The target is the ATP-dependent Clp protease adapter protein ClpS from Cyanobacteriota.

Target sequence: MSVETLEKRSVVRKPAPRYRVLLHNDDFNTMEYVVQVLIQTVAGMTQPQAVSIMMEAHTNGMALVITCAQEHAEFYCETLKNHGLSSTIEPDE

Starting nanobody sequence: QVQLVETGGGSVQAGDSLTLSCAASERISSFERLGWYRQVPGKEREPVAALNVGPGVTNYADSVEGRFTISRDNAKNTMYLRMSSLKPEDTAVYYCAAARGPSGRPTYDYWGQGTQVTVSS

Structure prediction before any mutation:
Amino acid sequence: MSVETLEKRSVVRKPAPRYRVLLHNDDFNTMEYVVQVLIQTVAGMTQPQAVSIMMEAHTNGMALVITCAQEHAEFYCETLKNHGLSSTIEPDE
Amino acid sequence: QVQLVETGGGSVQAGDSLTLSCAASERISSFERLGWYRQVPGKEREPVAALNVGPGVTNYADSVEGRFTISRDNAKNTMYLRMSSLKPEDTAVYYCAAARGPSGRPTYDYWGQGTQVTVSS
């Protein structure tokens, strides 16, 4: 009698899921300050990108900052919140 | 559904202190950001104070900086606004607000009904 193994063929762990870092409108911080914090916080962020993100958050209430691995997303989100900005993360589908 | 209820409003004299409370129907620690706003009749609602729950970092409107303090007590599911050195221009209806996070597309998802603060000369 052959017993079929229920072990998954791929025991290899999947790559960690990616996360979206979101900036929310906050009503307190100036547009200039928001732009400055984005540039200082997110590696490779340019001024035009930061302005676009800030304007989208202002206009639509929320904007995508970056999509990255969970550990980096948590770091970015925490850093933005440490500077008094409103930020969350969510899984990237 | 999350409910927020403000208490502690009332009439005081200029220079007095007053503490507003906002009780939440869910754990206050589950929110990302807490806030206080105020509104004078005929004017738009304006921001007063905010708190980023994780790091505990606060924001204040310039008009209240140094006089007001936002805080929270997770065990009581309550946030506070301690107001000192009150001025007649602080007269308004005060609202607490909370944002939950990923599902919170607007700045704040939940609002209280408001409590009146009146400061006489």
């Amino acid at each position: 009698m052959s017993v079929e193994t229920l072990e998954k063929r791929s025991v290899v762990r999947k790559p960690a899921p990616r996360y979206r870092v979101l900036l929310h409108n906050d009503d307190f911080n100036t547009m200039e300050y928001v732009v400055q914090v984005l540039i200082q916080t997110v590696a490779g962020m340019t001024q035009p990108q930061a302005v676009s993100i800030m304007m989208e958050a202002h206009t639509n209430g929320m904007a995508l900052v970056i999509t990255c691995a969970q550990e980096h997303a948590e770091f970015y989100c925490e850093t933005l919140k440490n500077h008094g900005l409103s930020s969350t993360i969510e899984p990237d589908e | 559904q999350v409910q927020l209820v403000e208490t502690g409003g009332g009439s005081v004299q200029a220079g007095d202190s007053l503490t507003l409370s906002c009780a939440a129907s869910e754990r206050i620690s589950s929110f990302e950001r807490l806030g206080w706003y105020r509104q004078v009749p005929g004017k738009e609602r304006e921001p007063v104070a905010a708190l980023n729950v994780g790091p505990g970092v606060t924001n204040y409107a310039d008009s209240v900086e140094g006089r007001f303090t936002i805080s929270r007590d997770n065990a009581k599911n309550t946030m506070y606004l301690r107001m000192s050195s009150l001025k007649p221009e602080d007269t308004a209806v005060y609202y607490c607000a909370a944002a939950r996070g990923p599902s919170g597309r607007p700045t704040y998802d939940y609002w209280g009904q408001g409590t009146q603060v009146t400061v006489s000369s």

Every structure here is predicted, and every outcome reflects a computed score of the interface rather than a measurement.

The first variant makes two swaps in the binder, R33->P in CDR1 and R105->K in CDR3 (numbering is sequential along each chain). R33 grazes target D26, F28, G84, L85 and S86, while R105 grazes target N60 and G61. Predicted affinity decreases sharply, and the starting design remains the reference, the best so far. The variant has no reliable binding geometry. Proline may distort the backbone, but the effects of the two swaps cannot be separated.

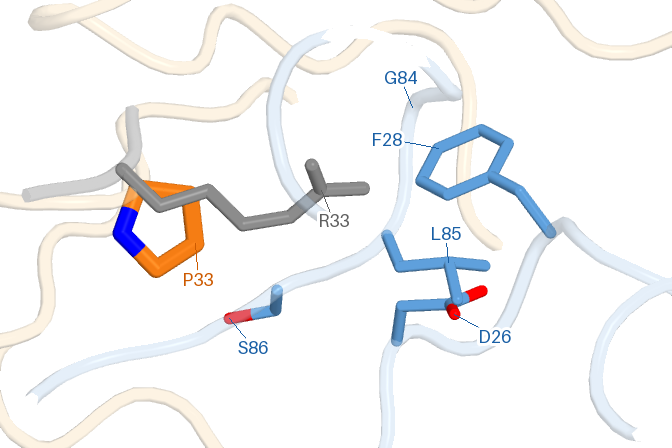
R33->P overlaid on the earlier pose, with the old side chain gray, the new one orange, and target D26, F28, G84, L85 and S86 blue. Dashes in these pictures mark polar contacts in a single prediction; the discussion ignores those that don't recur across predictions.

In CDR2, P55->S replaces a proline that rests against target K81 and N82. This variant is far inferior by the score and cannot be placed on the target with confidence. Serine probably gives up both the ring's packing surface and its restraint on the loop.

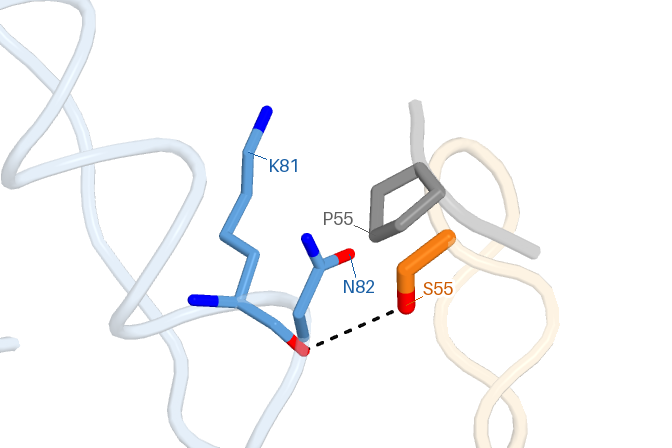
P55->S beside target K81 and N82.

Next, R33->A and R105->Y replace the arginines that lightly touch the target, the former around D26, F28 and G84 to S86, the latter at N60 and G61. The pair is computed to be strongly unfavorable. No dependable complex emerges; at least one arginine may matter more than its faint contacts suggest.

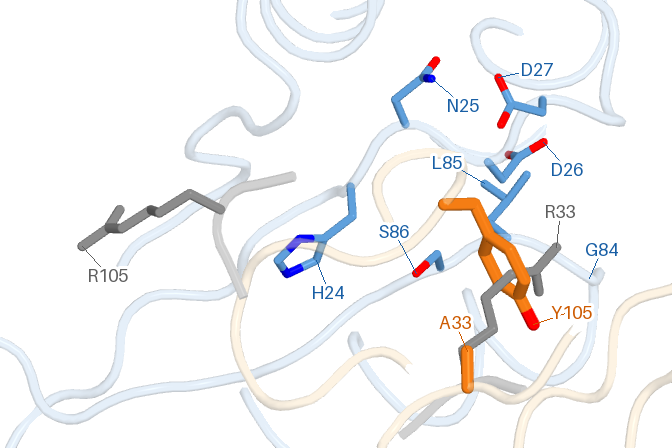
R105->Y and R33->A overlaid on the earlier pose, with target H24 to D27 and G84 to S86.

P55->N puts a polar amide in place of the ring that meets target K81 and N82. Predicted affinity decreases. The binding mode is uncertain, though asparagine, like serine, may leave the loop too flexible.

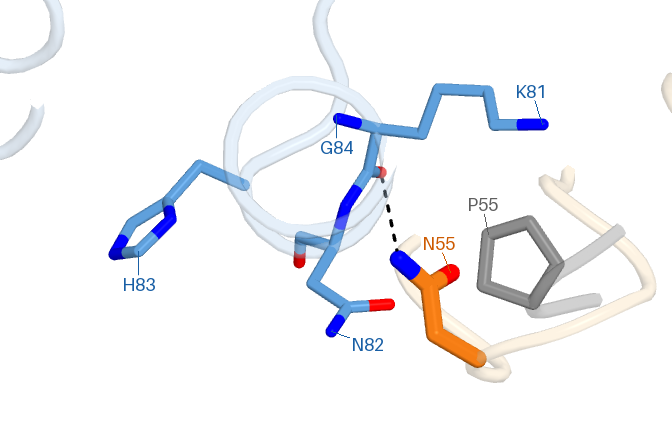
P55->N with target K81, N82, H83 and G84.

Another variant combines V57->S in CDR2 with G104->Q in CDR3. V57 lies against target N82, and G104 has no consistent partner. The result is superior by the score and becomes the reference. S57 keeps the N82 contact and adds a hydrogen bond to the backbone of target K81, while Q104 reaches target M62. Either addition could explain the gain.

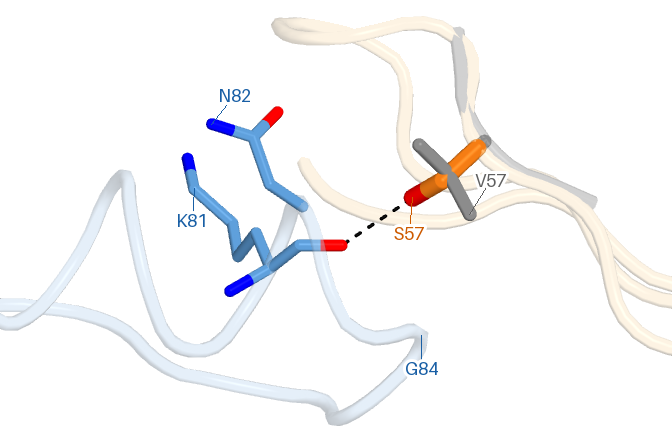
V57->S near target K81, N82 and G84.

On this background, P55->L sets a larger hydrophobic side chain where proline contacts target K81 and N82. The swap is computed to be highly unfavorable, and the binder's placement is unreliable. Nonpolar character alone seems insufficient here, which points to proline's compact shape or rigidity.

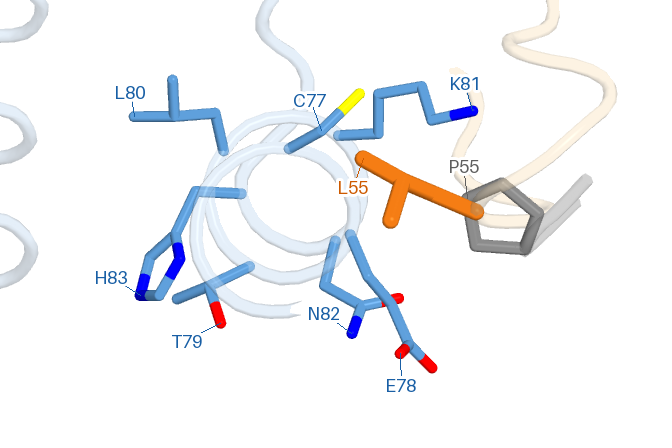
P55->L overlaid on the earlier pose, with target C77 through H83.

E32->D shortens a CDR1 side chain that forms a salt bridge with target K81 and leans on target T88. Predicted affinity increases, so D32 joins the reference. Aspartate keeps the T88 contact but shows no salt bridge in this model. The contacts therefore do not explain the improvement.

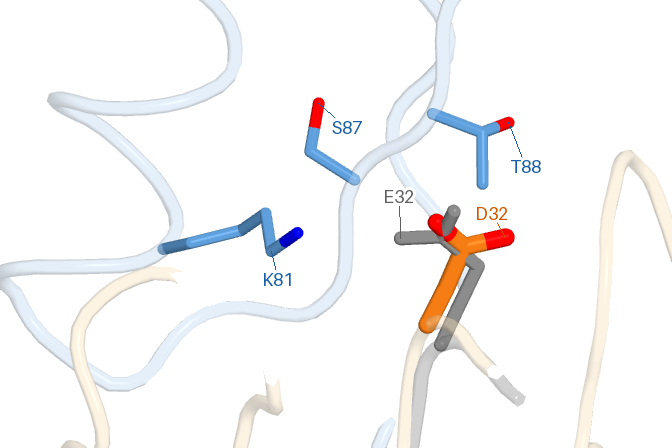
E32->D beside target K81, S87 and T88.

Two CDR3 swaps come together in G101->Y and T107->H. In the reference, G101 only skims target H24 and T88, and T107 skims target N25, D26 and D27. By the score, the variant is greatly inferior. It yields no trustworthy arrangement of the two proteins, perhaps because one or both rings are too bulky for the loop.

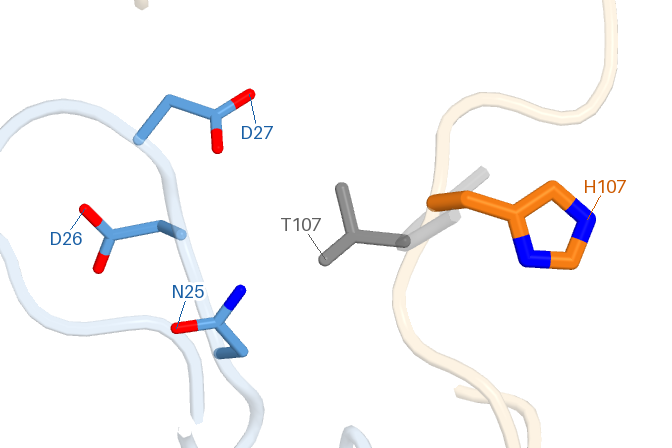
T107->H with target N25, D26 and D27.

S57->A removes the hydroxyl from a binder serine that hydrogen bonds to the backbone of target K81 and touches target N82. This is computed to be favorable and is carried forward. A57 still sits against N82. Elsewhere, binder D32 gains a salt bridge with K81, binder V53 makes a backbone hydrogen bond to the same lysine, and binder Q104 meets target H24. The serine's hydrogen bond appears dispensable, and a small methyl group may let the surrounding loops settle better.

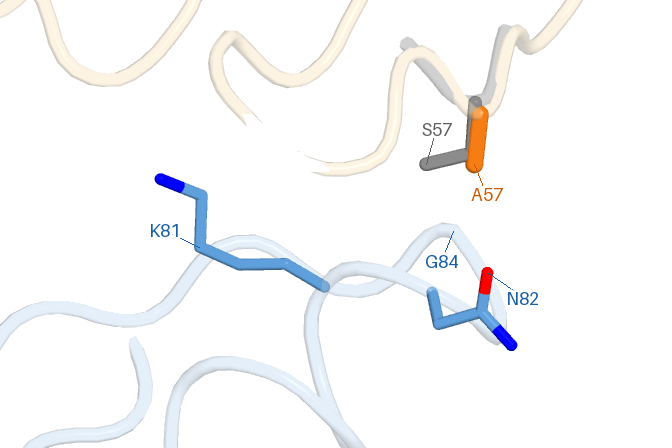
S57->A near target K81, N82 and G84.

G101->S adds a small polar side chain where the binder's glycine brushes target H24 and T88. There is a large decrease in predicted affinity. S101 finds no lasting partner, and packing is lost between binder D32 and target T88, binder R33 and target S86, and binder Y37 and target D27. Such scattered losses suggest that a side chain here shifts how the binder sits.

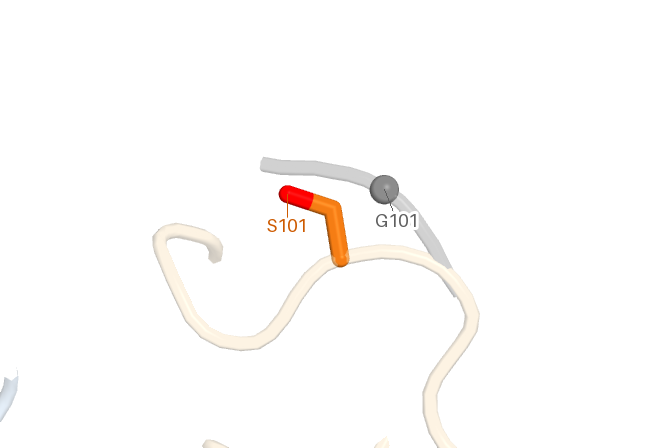
G101->S with the old binder overlaid on the new pose and no target residue close enough to draw.

The next variant pairs P102->I with Q104->G in CDR3. In the reference, P102 rests on target E90, while Q104 lies against target H24 and hydrogen bonds to target S86. The combination is markedly inferior by the score. I102 makes no stable contact, G104 only grazes target N60 and M62, and binder R33 loses its packing against S86. Both swaps remove contacts, so both may contribute.

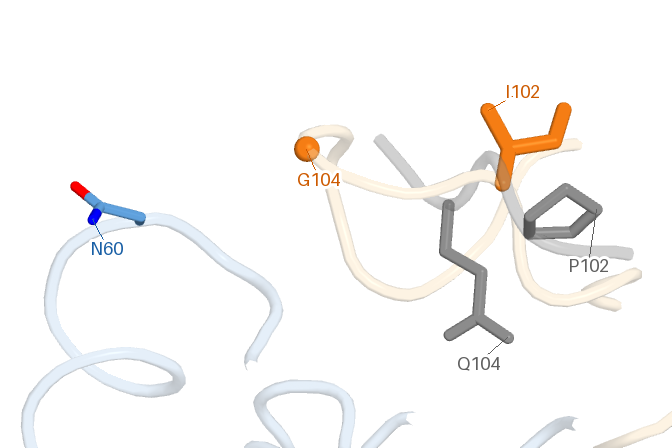
Q104->G and P102->I near target N60, with the old binder overlaid on the new pose.

With G101->N, an amide replaces the glycine at the edge of target H24 and T88. Predicted affinity decreases steeply. N101 has no persistent contact, and although binder R105 gains packing against target G61, binder P102 and Q104 lose theirs against target E90 and H24, respectively. The loop may depend on a backbone shape that glycine adopts most easily.

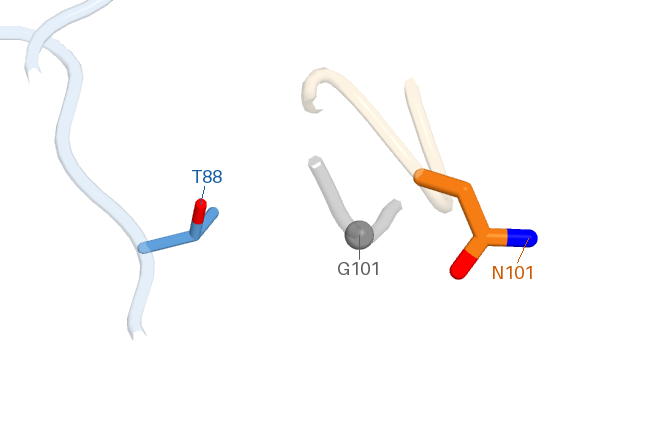
G101->N beside target T88.

P55->H and P102->Y exchange two binder prolines for aromatic residues. P55 now contacts target E78, K81 and N82, and P102 contacts target E90. Together the swaps are computed to be very unfavorable. The complex is too uncertain for contacts to be read, but added bulk and lost rigidity are plausible causes at either site.

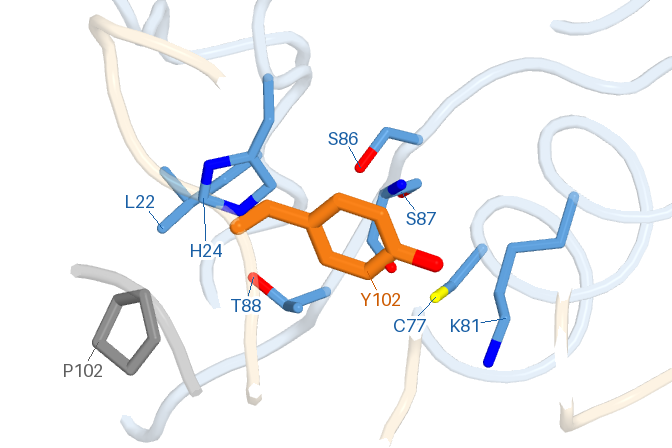
P102->Y overlaid on the earlier pose, with target residues including L22, H24, K81 and T88.

A57->P changes the binder alanine against target N82, and the accompanying G101->D puts a charge where glycine lightly meets target H24 and T88. This variant is far inferior by the score, with no convincing placement on the target. Losing G101 could be enough, given the single swaps there, so the effect of proline at 57 remains unknown.

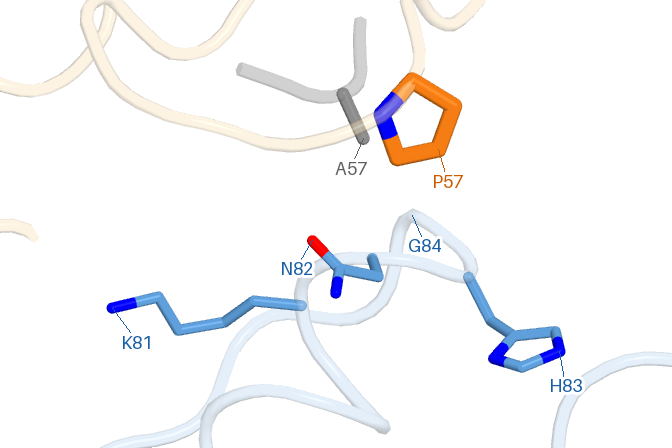
A57->P with target K81, N82, H83 and G84.

G101->A adds just a methyl group to the glycine that skirts target H24 and T88. Predicted affinity decreases greatly. A101 has only a glancing contact with T88. Binder N59 gains a hydrogen bond to target N29, but binder D32 and R33 lose their packing against target T88 and S86, and binder V53 loses its backbone bond to target K81. Since even alanine is costly, the position probably needs glycine's backbone freedom or its lack of a side chain.

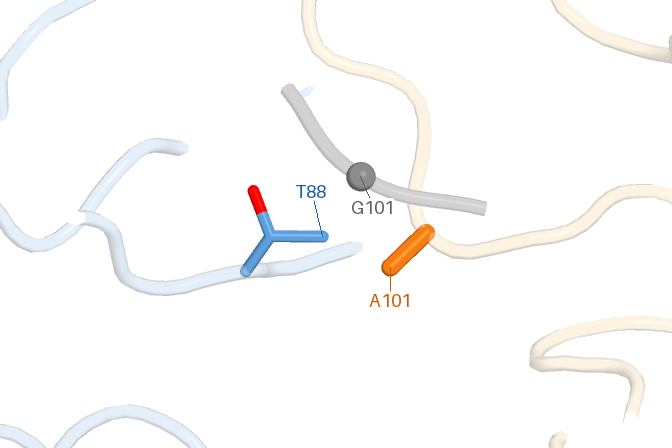
G101->A beside target T88.

Q104->G, now on its own, removes the binder glutamine that touches target H24 and hydrogen bonds to target S86. The swap is computed to be unfavorable. G104 merely brushes target G61 and M62, and new contacts from binder N59 to target N29 and from binder P102 to target L22 do not compensate. This isolates a contribution from glutamine, likely through its reach and its hydrogen-bonding amide.

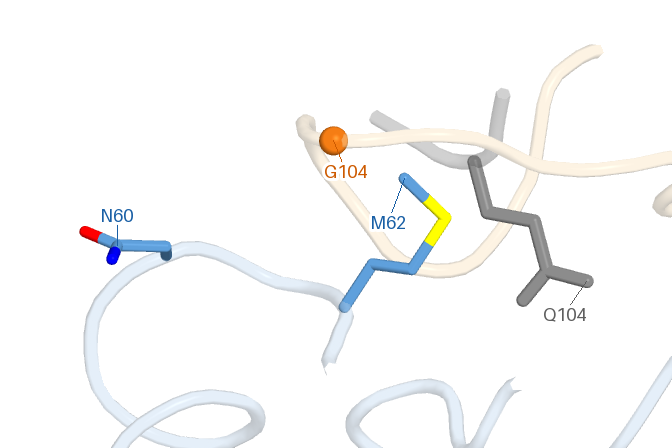
Q104->G near target N60 and M62, with the old binder overlaid on the new pose.

D32->E lengthens the binder acid that pairs with target K81 and touches target T88, while G54->Y replaces a CDR2 glycine in faint contact with target E78. The variant is much inferior by the score. E32 keeps the salt bridge but not the T88 contact, and Y54 both packs against and hydrogen bonds to E78. Binder N59 gains a bond to target N29, and binder P102 trades target E90 for T88. Meanwhile, binder R33 loses its packing against target S86, and binder V53 its backbone bond to K81. The new contacts may come at the expense of the overall fit, though neither swap can be blamed alone.

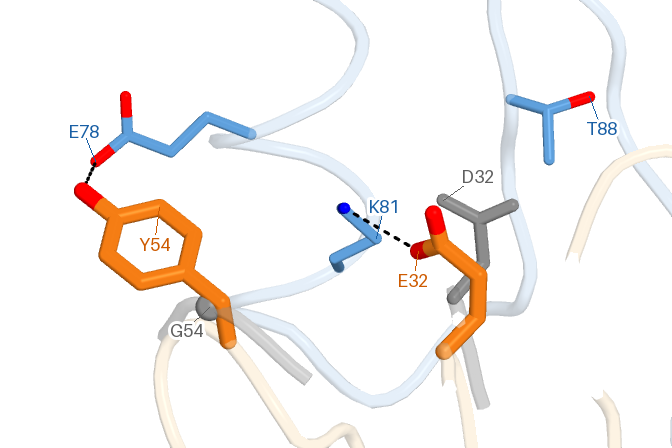
D32->E and G54->Y with target E78, K81 and T88.

The best design overall carries E32->D, V57->A and G104->Q, and its predicted affinity is far higher than that of the start, with a confidently modelled interface.

Final sequence: QVQLVETGGGSVQAGDSLTLSCAASERISSFDRLGWYRQVPGKEREPVAALNVGPGATNYADSVEGRFTISRDNAKNTMYLRMSSLKPEDTAVYYCAAARGPSQRPTYDYWGQGTQVTVSS

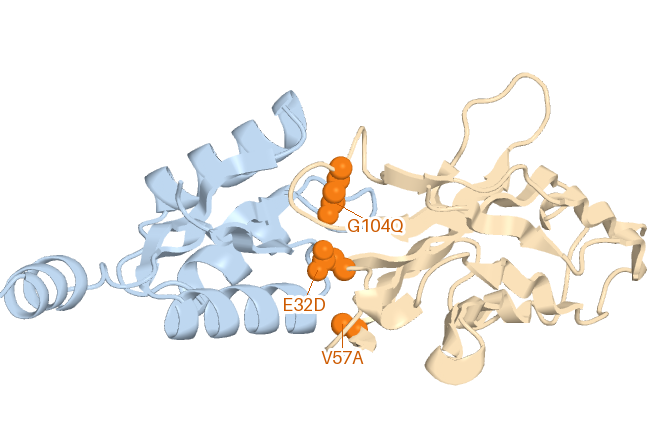
The whole final complex, with the target pale blue, the binder pale orange, and side chains that differ from the start as orange spheres.

The predictions favor a binder that surrounds target K81, with a salt bridge from a short acid at binder position 32 and hydrogen bonds involving backbone atoms from binder N52 and V53. On the same helix, they favor a proline at binder position 55 against target E78, K81 and N82, and a small alanine at 57 against N82. In CDR3, glutamine at 104 suits target H24 and S86. Binder P102 on target E90 and binder R33 on target S86 also seem worth keeping, although each changes only alongside another swap. Binder Y37, P47, A50 and N59 cover target D27 and F28, but no variant tests them.

What the predictions disfavor most consistently is replacing binder P55 or G101, and every variant that adds an aromatic ring to the loops also fares poorly, always as part of a pair. Compact side chains and preserved loop shapes appear to suit this target, including a glycine at 101 that hardly touches it.